Biochemist: How does a binder grip a surface that mixes greasy patches with charged side chains, which give up water reluctantly? Our target is a NIPSNAP family protein from Actinomycetes, and our design is an 82-residue minibinder.

Target: MPRTALVELRRYALHPGQRETLISLFDSEFLAPQEDAGMSVLGQFRDLDDPDQFVWMRGFDDAVSRGKSLQAFYGGPVWARNRDAANATMISSDDVLLLRPVSGGALTLSSAQEPSPPGLVVTTVYQPDDLDGFVALMEAAGEDRLTALGSARVAAYVSADVANTFPALPVRADARAYVRVARFATEAEHAAHVRRVTAAAASESVLQVVQSSIGEELRLTPTDRSVLR

Starting binder: MPHKKPEDMTPEELAEFQEAFARMLARFREKLARGDWAGFVADWDDPEQVEAARRGRAEREEARRRFFEEQSRARGRDRGRL

Modelled complex:
């Protein structure tokens, strides 16, 4: 899967009732032109718990290509034609994490595509006090425990220590996050996973640390044209 | 590519990992002792803990929303939207 070495996780706050307006525009106008500008649109989602939040991810080869690709898209004719309509839906588009994959954590085509109805994509943003220690813990034990308890990880990232090469769009300053993306067939299967993890954490110190490090947990449903589904 | 399982670590790597893990666990226990339940549900059978965790998560999410809406409003006055 190309352009997955640097990833943006983007969370938009929208005016009430405007999420489907934005999704219709995004899925019809903003997929191919972003790909043509040199980035990958990795997935776009409704937030199940907030009807006025749109969440999506795009990927790049590195910080330099990110700057060039964003300049090409936002300076191009598709954005010029559609910017007023897109911006009218938005209260804020500024909650952005700039991320890089952990070892083995890059999204792949096989992990992004499913032949069945789309599932629930759960994106967990961990904000541990010690990010390097947390990465080591996840690699040593945490990932195996979450997988054994029913989570199917499709990607994992940490905050990238790179410059914001397109400063017209802000990113979260000084972020120290670990982001885990997992796919569940249903909300019920995710709820069952959460119950198993909570029960196991009563006696497993690894899971106590993992669960206590959760900052945000996003339950996401993909749009019709989303790659990750 | 190096494996990060404990059996694949050098003695120095294992010692460093164990110290980091002990520190992370100690921080968790300190938060638990002072009743800081935000982002964690410690006991599904205790309604007070479940409610405190839900309240803490809701408060953090509201603070996040307010922060970014304010940032976007300030940027709109300075630069306009893209």
């Amino acid at each position: 899967m190309p352009r997955t070495a640097l990833v943006e996780l983007r969370r938009y706050a929208l005016h009430p009732g405007q999420r489907e307006t934005l999704i219709s525009l995004f899925d019809s106008e903003f997929l191919a032109p972003q790909e043509d500008a040199g980035m990958s649109v990795l997935g776009q989602f409704r937030d199940l718990d907030d009807p006025d939040q749109f969440v999506w991810m795009r990927g790049f080869d590195d910080a330099v290509s990110r700057g060039k690709s964003l300049q090409a898209f936002y300076g191009g004719p598709v954005w010029a034609r559609n910017r007023d309509a897109a911006n009218a839906t938005m209260i804020s588009s500024d909650d952005v994490l700039l991320l890089r994959p952990v070892s083995g954590g890059a999204l792949t085509l096989s992990s992004a595509q499913e032949p069945s109805p789309p599932g629930l994509v759960v994106t967990t943003v961990y904000q541990p006090d010690d990010l390097d220690g947390f990465v080591a813990l996840m690699e040593a034990a945490g990932e195996d425990r979450l997988t054994a308890l029913g989570s199917a990880r499709v990607a994992a990232y940490v905050s990238a220590d790179v410059a914001n090469t397109f400063p017209a769009l802000p990113v979260r300053a000084d972020a120290r996050a670990y982001v885990r993306v997992a796919r569940f067939a249903t909300e019920a299967e995710h709820a069952a996973h959460v119950r198993r993890v909570t029960a196991a954490a009563a006696s497993e110190s690894v899971l106590q640390v993992v669960q206590s490090s959760i900052g945000e947990e996003l339950r996401l449903t993909p749009t019709d044209r989303s790659v990750l589904r | 590519m190096p494996h990060k399982k404990p059996e694949d670590m050098t003695p120095e790597e294992l010692a460093e990992f164990q110290e980091a893990f002990a520190r992370m666990l100690a921080r968790f226990r300190e938060k638990l002792a002072r009743g800081d339940w935000a982002g964690f549900v410690a006991d599904w059978d205790d309604p007070e803990q479940v409610e405190a965790a839900r309240r803490g998560r809701a408060e953090r999410e509201e603070a996040r929303r307010r922060f970014f809406e304010e940032q976007s409003r300030a940027r709109g006055r300075d630069r306009g939207r893209l």

Structural biologist: Every structure and binding effect here is computed, and none is measured.

Biochemist: In the first round, does R75H improve recognition of the target?

Structural biologist: No, predicted recognition worsens. R75, in the binder's second helix, forms a salt bridge with target D94, rests against P170 and hydrogen-bonds to the A168 backbone. Histidine makes no lasting contact, probably because it is shorter and mostly uncharged.

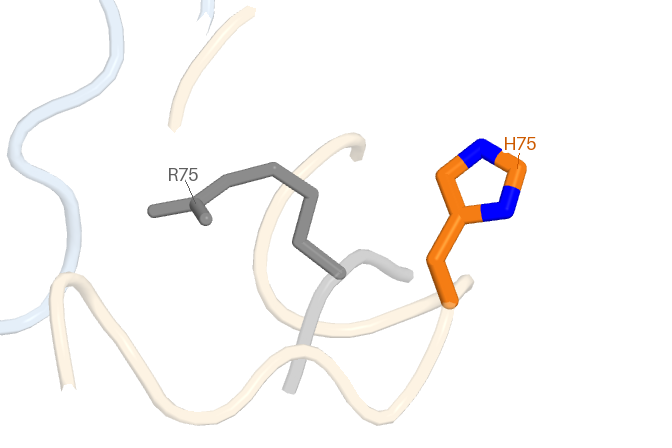
R75H, with the old side chain gray and the new one orange; target residues, blue in the close-ups, are too distant to appear here. These views use one predicted model apiece and draw its polar contacts as dashes; the text counts only contacts that most of the models share.

Biochemist: Relative to the best design so far, would M24K be expected to raise or lower binding?

Structural biologist: Lower it sharply, by prediction. M24, in the first helix, lies against target G133, L137 and V209. Burying a charge there is presumably costly, but the variant cannot be placed reliably, so its contacts are unknown.

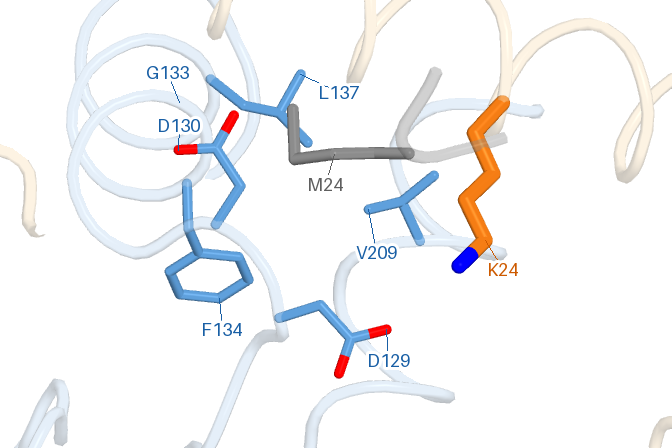
M24K overlaid on the earlier pose, with target G133, F134, L137 and V209.

Biochemist: I'm worried R81K might wreck predicted binding. Should I be?

Structural biologist: No, modelled binding holds. R81, in the binder's tail, hydrogen-bonds to the backbone of target N87, M90 and I91, a region lysine only brushes. A new salt bridge from binder R64 to target E216 may compensate. We keep arginine.

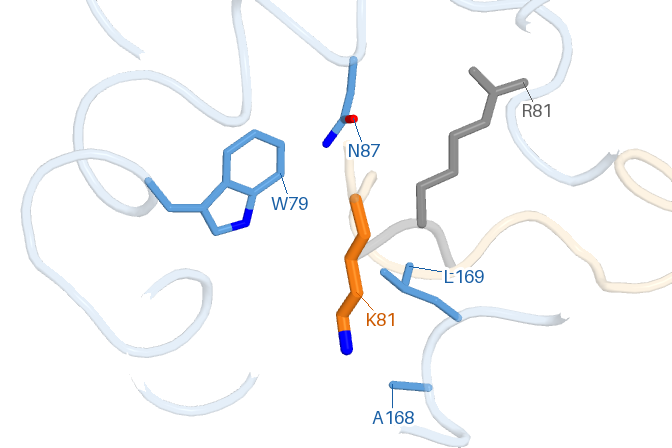
R81K with target W79, N87, A168 and L169.

Biochemist: Is L82I computed to be favourable or unfavourable for binding?

Structural biologist: Unfavourable, by prediction. The terminal leucine contacts target Y74, A168 and L169, and its backbone bonds to N87. Isoleucine loses that bond and settles against target Y12, Y74, W79 and M90. Branching close to the backbone may fit less well.

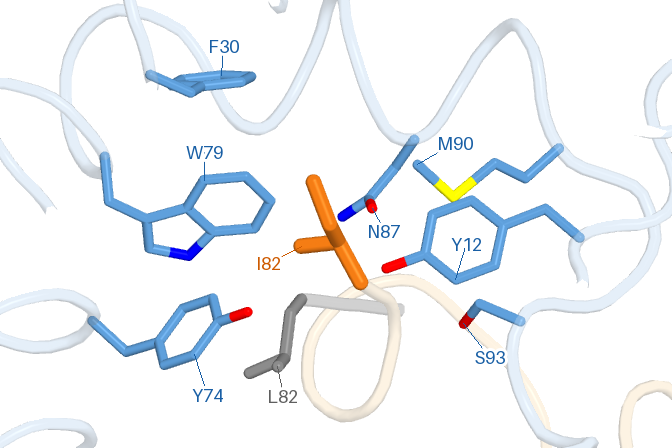
L82I with target Y12, Y74, W79, N87 and M90.

Biochemist: Does K4E confer better recognition?

Structural biologist: No, recognition is expected to worsen. Either residue, in the binder's opening loop, only grazes target E139 and A140. With glutamate the pose shifts and binder W44 leaves target T198. Repulsion from E139 could contribute.

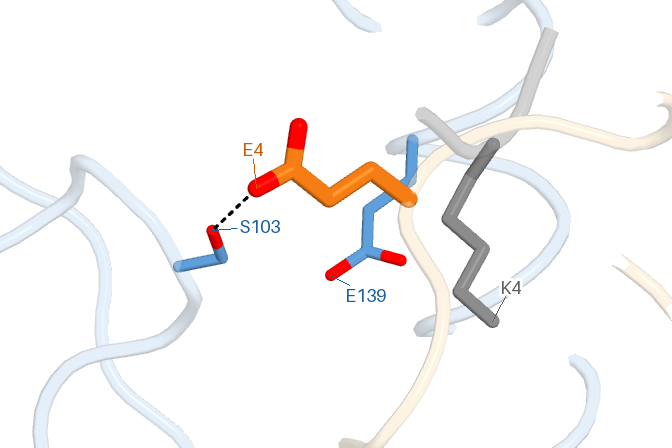
K4E with target S103 and E139.

Biochemist: Is D43L predicted to raise or lower binding?

Structural biologist: Raise it, the predictions say, so the change carries forward. D43, in the loop between the binder's helices, has no stable partner, whereas leucine nestles against target Q211. Leucine is plausibly easier to strip of water. The gain comes despite binder F40 losing target Q211 and S212, and binder W44 losing its hydrogen bond to target T198.

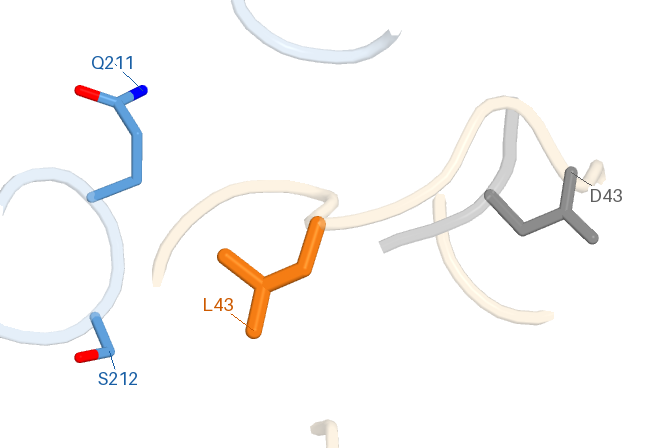
D43L with target Q211 and S212.

Biochemist: Should I worry about L25A?

Structural biologist: Yes, binding is predicted to worsen. L25, in the first helix, covers target S205 and V209. Alanine scarcely reaches V209, suggesting that this version of the binder relies on that packing.

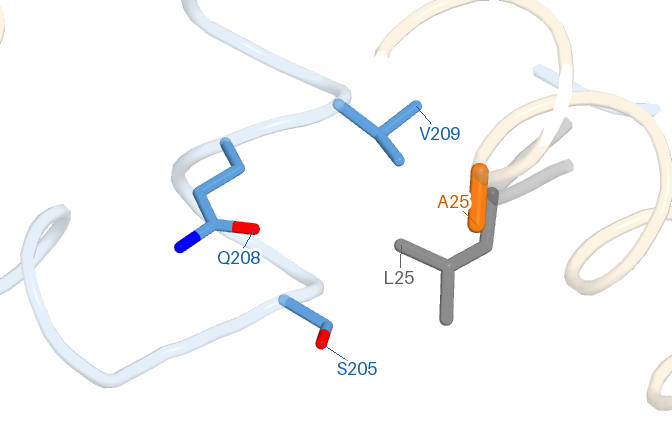
L25A with target S205, Q208 and V209.

Biochemist: Tell me whether F68V is favourable or unfavourable.

Structural biologist: Strongly unfavourable, as modelled. F68, in the second helix, lies across target D94, D95 and R172, with a backbone hydrogen bond to S92. Valine retains only the aspartate contacts, and binder E69 loses target I91. The ring's breadth probably matters, and valine also suits helices poorly.

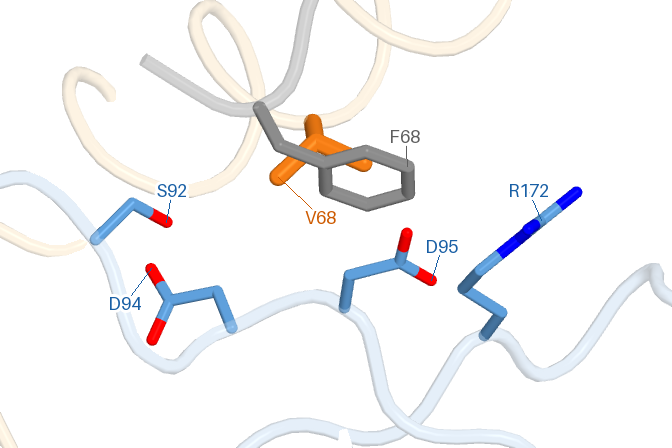
F68V with target S92, D94, D95 and R172.

Biochemist: Does L82F improve recognition?

Structural biologist: No, predicted recognition is about the same. In the best design so far, L82 only skims target Y74, W79 and L169. Phenylalanine presses against Y74, but binder R60 loses its bond to the target G215 backbone, perhaps an even trade. Leucine stays.

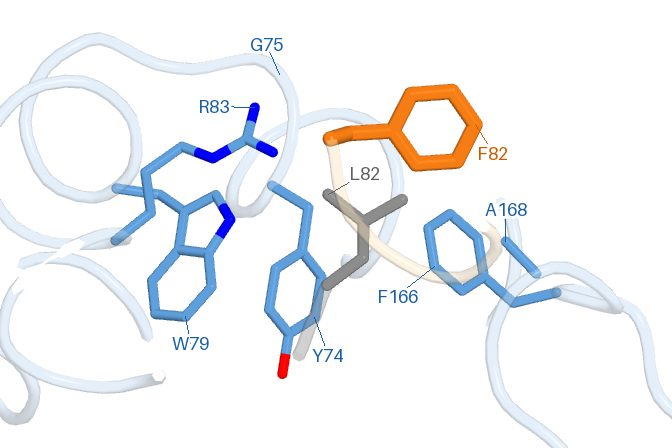
L82F with target Y74, W79, R83 and A168.

Biochemist: Would F28L be expected to raise or lower binding?

Structural biologist: Raise it, by prediction, and the change is kept. Both side chains contact target Q208 and S212 from the first helix. Elsewhere, binder W37 gains target S212, and binder F40 gains target G215 and E216. The smaller residue may let that loop settle closer.

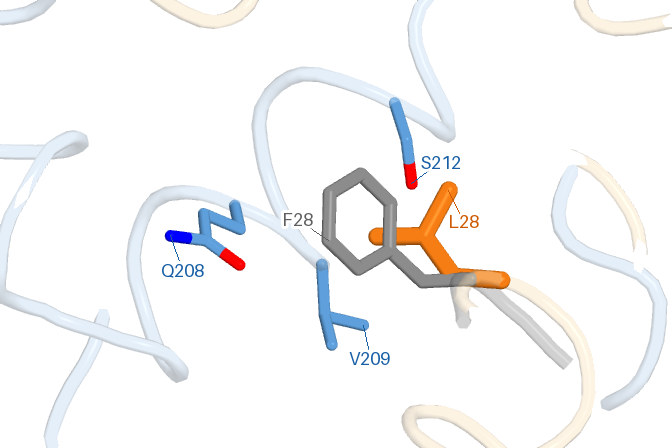
F28L with target Q208, V209 and S212.

Biochemist: Could L82M wreck modelled binding?

Structural biologist: No, it seems to leave predicted binding alone. L82 now occupies an aromatic pocket including target Y12, F26, F30, W56 and F73. Methionine fills it too, adding a backbone hydrogen bond to Y12 without evident benefit. We keep leucine.

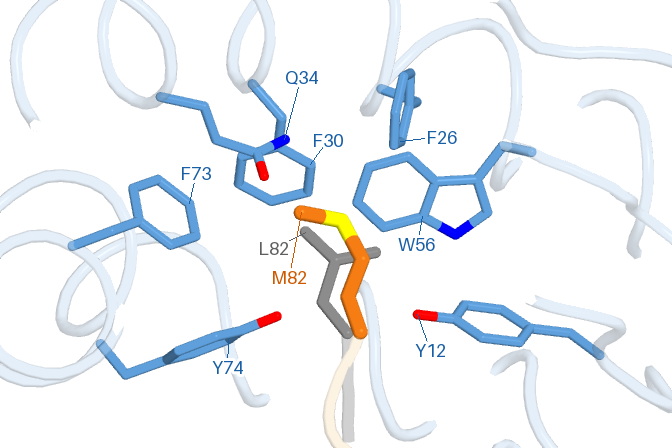
L82M with target Y12, F26, F30, W56, F73 and Y74.

Biochemist: Is L25A favourable or unfavourable with F28L present?

Structural biologist: Neither; it is predicted to be neutral, and is not adopted. Alanine again gives up target S205 and most of its contact with V209. The extra loop packing may now cushion that loss, though the local contacts don't explain the difference.

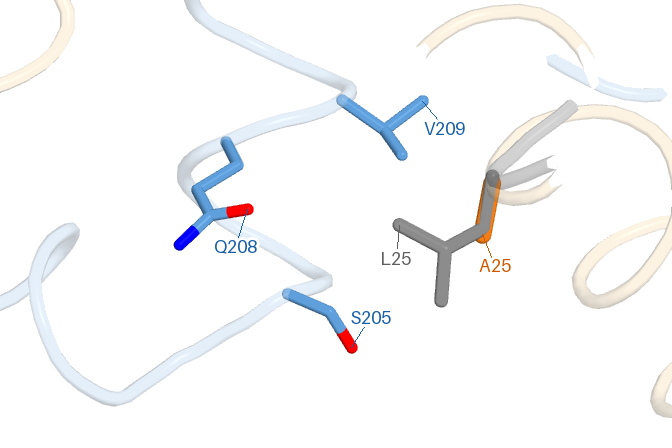
L25A with target S205, Q208 and V209.

Biochemist: Does R81K improve recognition in this background?

Structural biologist: No, computed recognition is again unaffected, so arginine stays. Lysine loses the contacts with target N87 and M90 but retains the backbone hydrogen bond to S93. Arginine's particular head group appears dispensable.

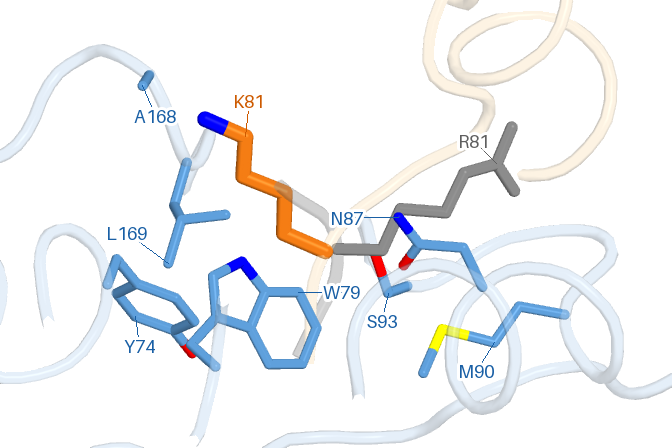
R81K with target N87, M90 and S93.

Biochemist: Against the best design so far, is K5G predicted to raise or lower binding?

Structural biologist: It is expected to lower it. K5, in the opening loop, pairs with target D144 and hydrogen-bonds to the E139 backbone. Glycine loses both, and binder H3 leaves target V135, suggesting that lysine tethers this end.

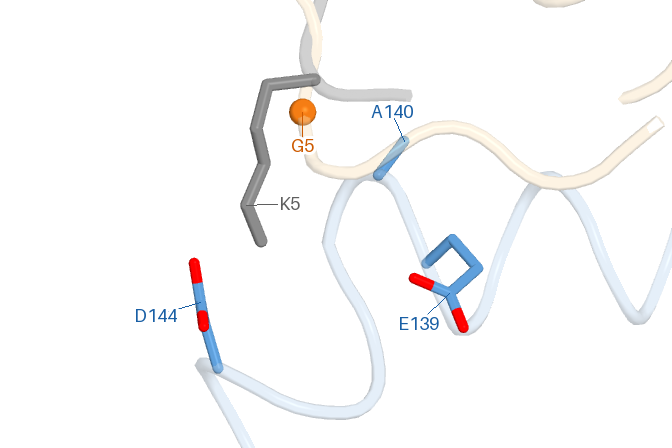
K5G with target E139, A140 and D144.

Biochemist: I'm uneasy about E61P. Should I be?

Structural biologist: Yes, binding is predicted to worsen greatly. E61 has no persistent target contact here, and proline merely grazes target E216. But proline lacks the backbone NH that a helix needs, so it may distort the second helix. Binder W37 and F40 also lose the packing gained with F28L.

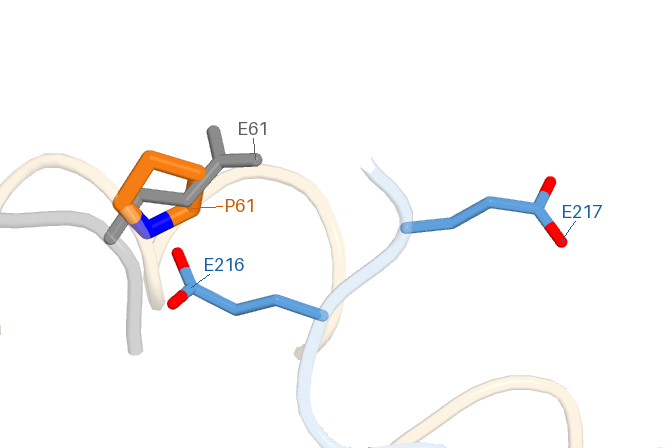
E61P with target E216 and E217.

Biochemist: Which design comes out best?

Structural biologist: The one carrying D43L and F28L, which is predicted to bind better than the start and has a confidently modelled interface.

Final binder: MPHKKPEDMTPEELAEFQEAFARMLARLREKLARGDWAGFVALWDDPEQVEAARRGRAEREEARRRFFEEQSRARGRDRGRL

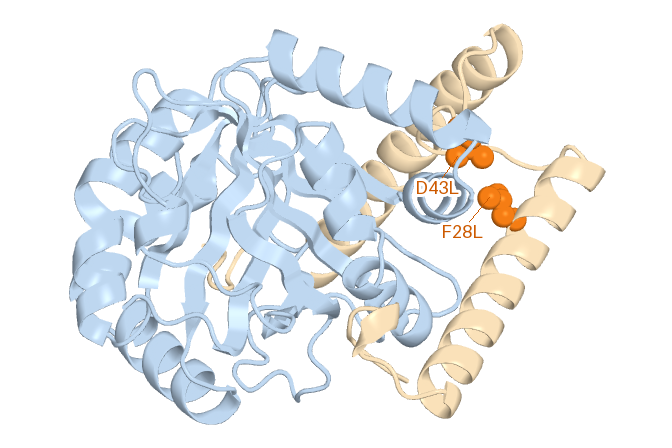
The final complex, with the target pale blue, the binder pale orange, and the D43L and F28L side chains as orange spheres.

Biochemist: So what does this target want from a binder?

Structural biologist: The predictions favor a hydrophobic helix face, with binder F17, F21 and M24 covering the patch around target L137 and V209. They prefer leucine at binder positions 28 and 43, near target Q208, Q211 and S212. The value of binder L25 depends on its surroundings.

On the polar surface, they favor binder F68's broad ring across target D94, D95 and R172, and long positive side chains reaching carboxylates: binder R75 to target D94, and binder K5 to target D144. The binder's tail accepts arginine or lysine at 81, and leucine, phenylalanine or methionine at 82, in the backgrounds tried.

They argue against lysine at 24, glutamate at 4, isoleucine at 82, shorter side chains at 5, 68 or 75, and proline within the second helix, even at a position with no firm hold on the target.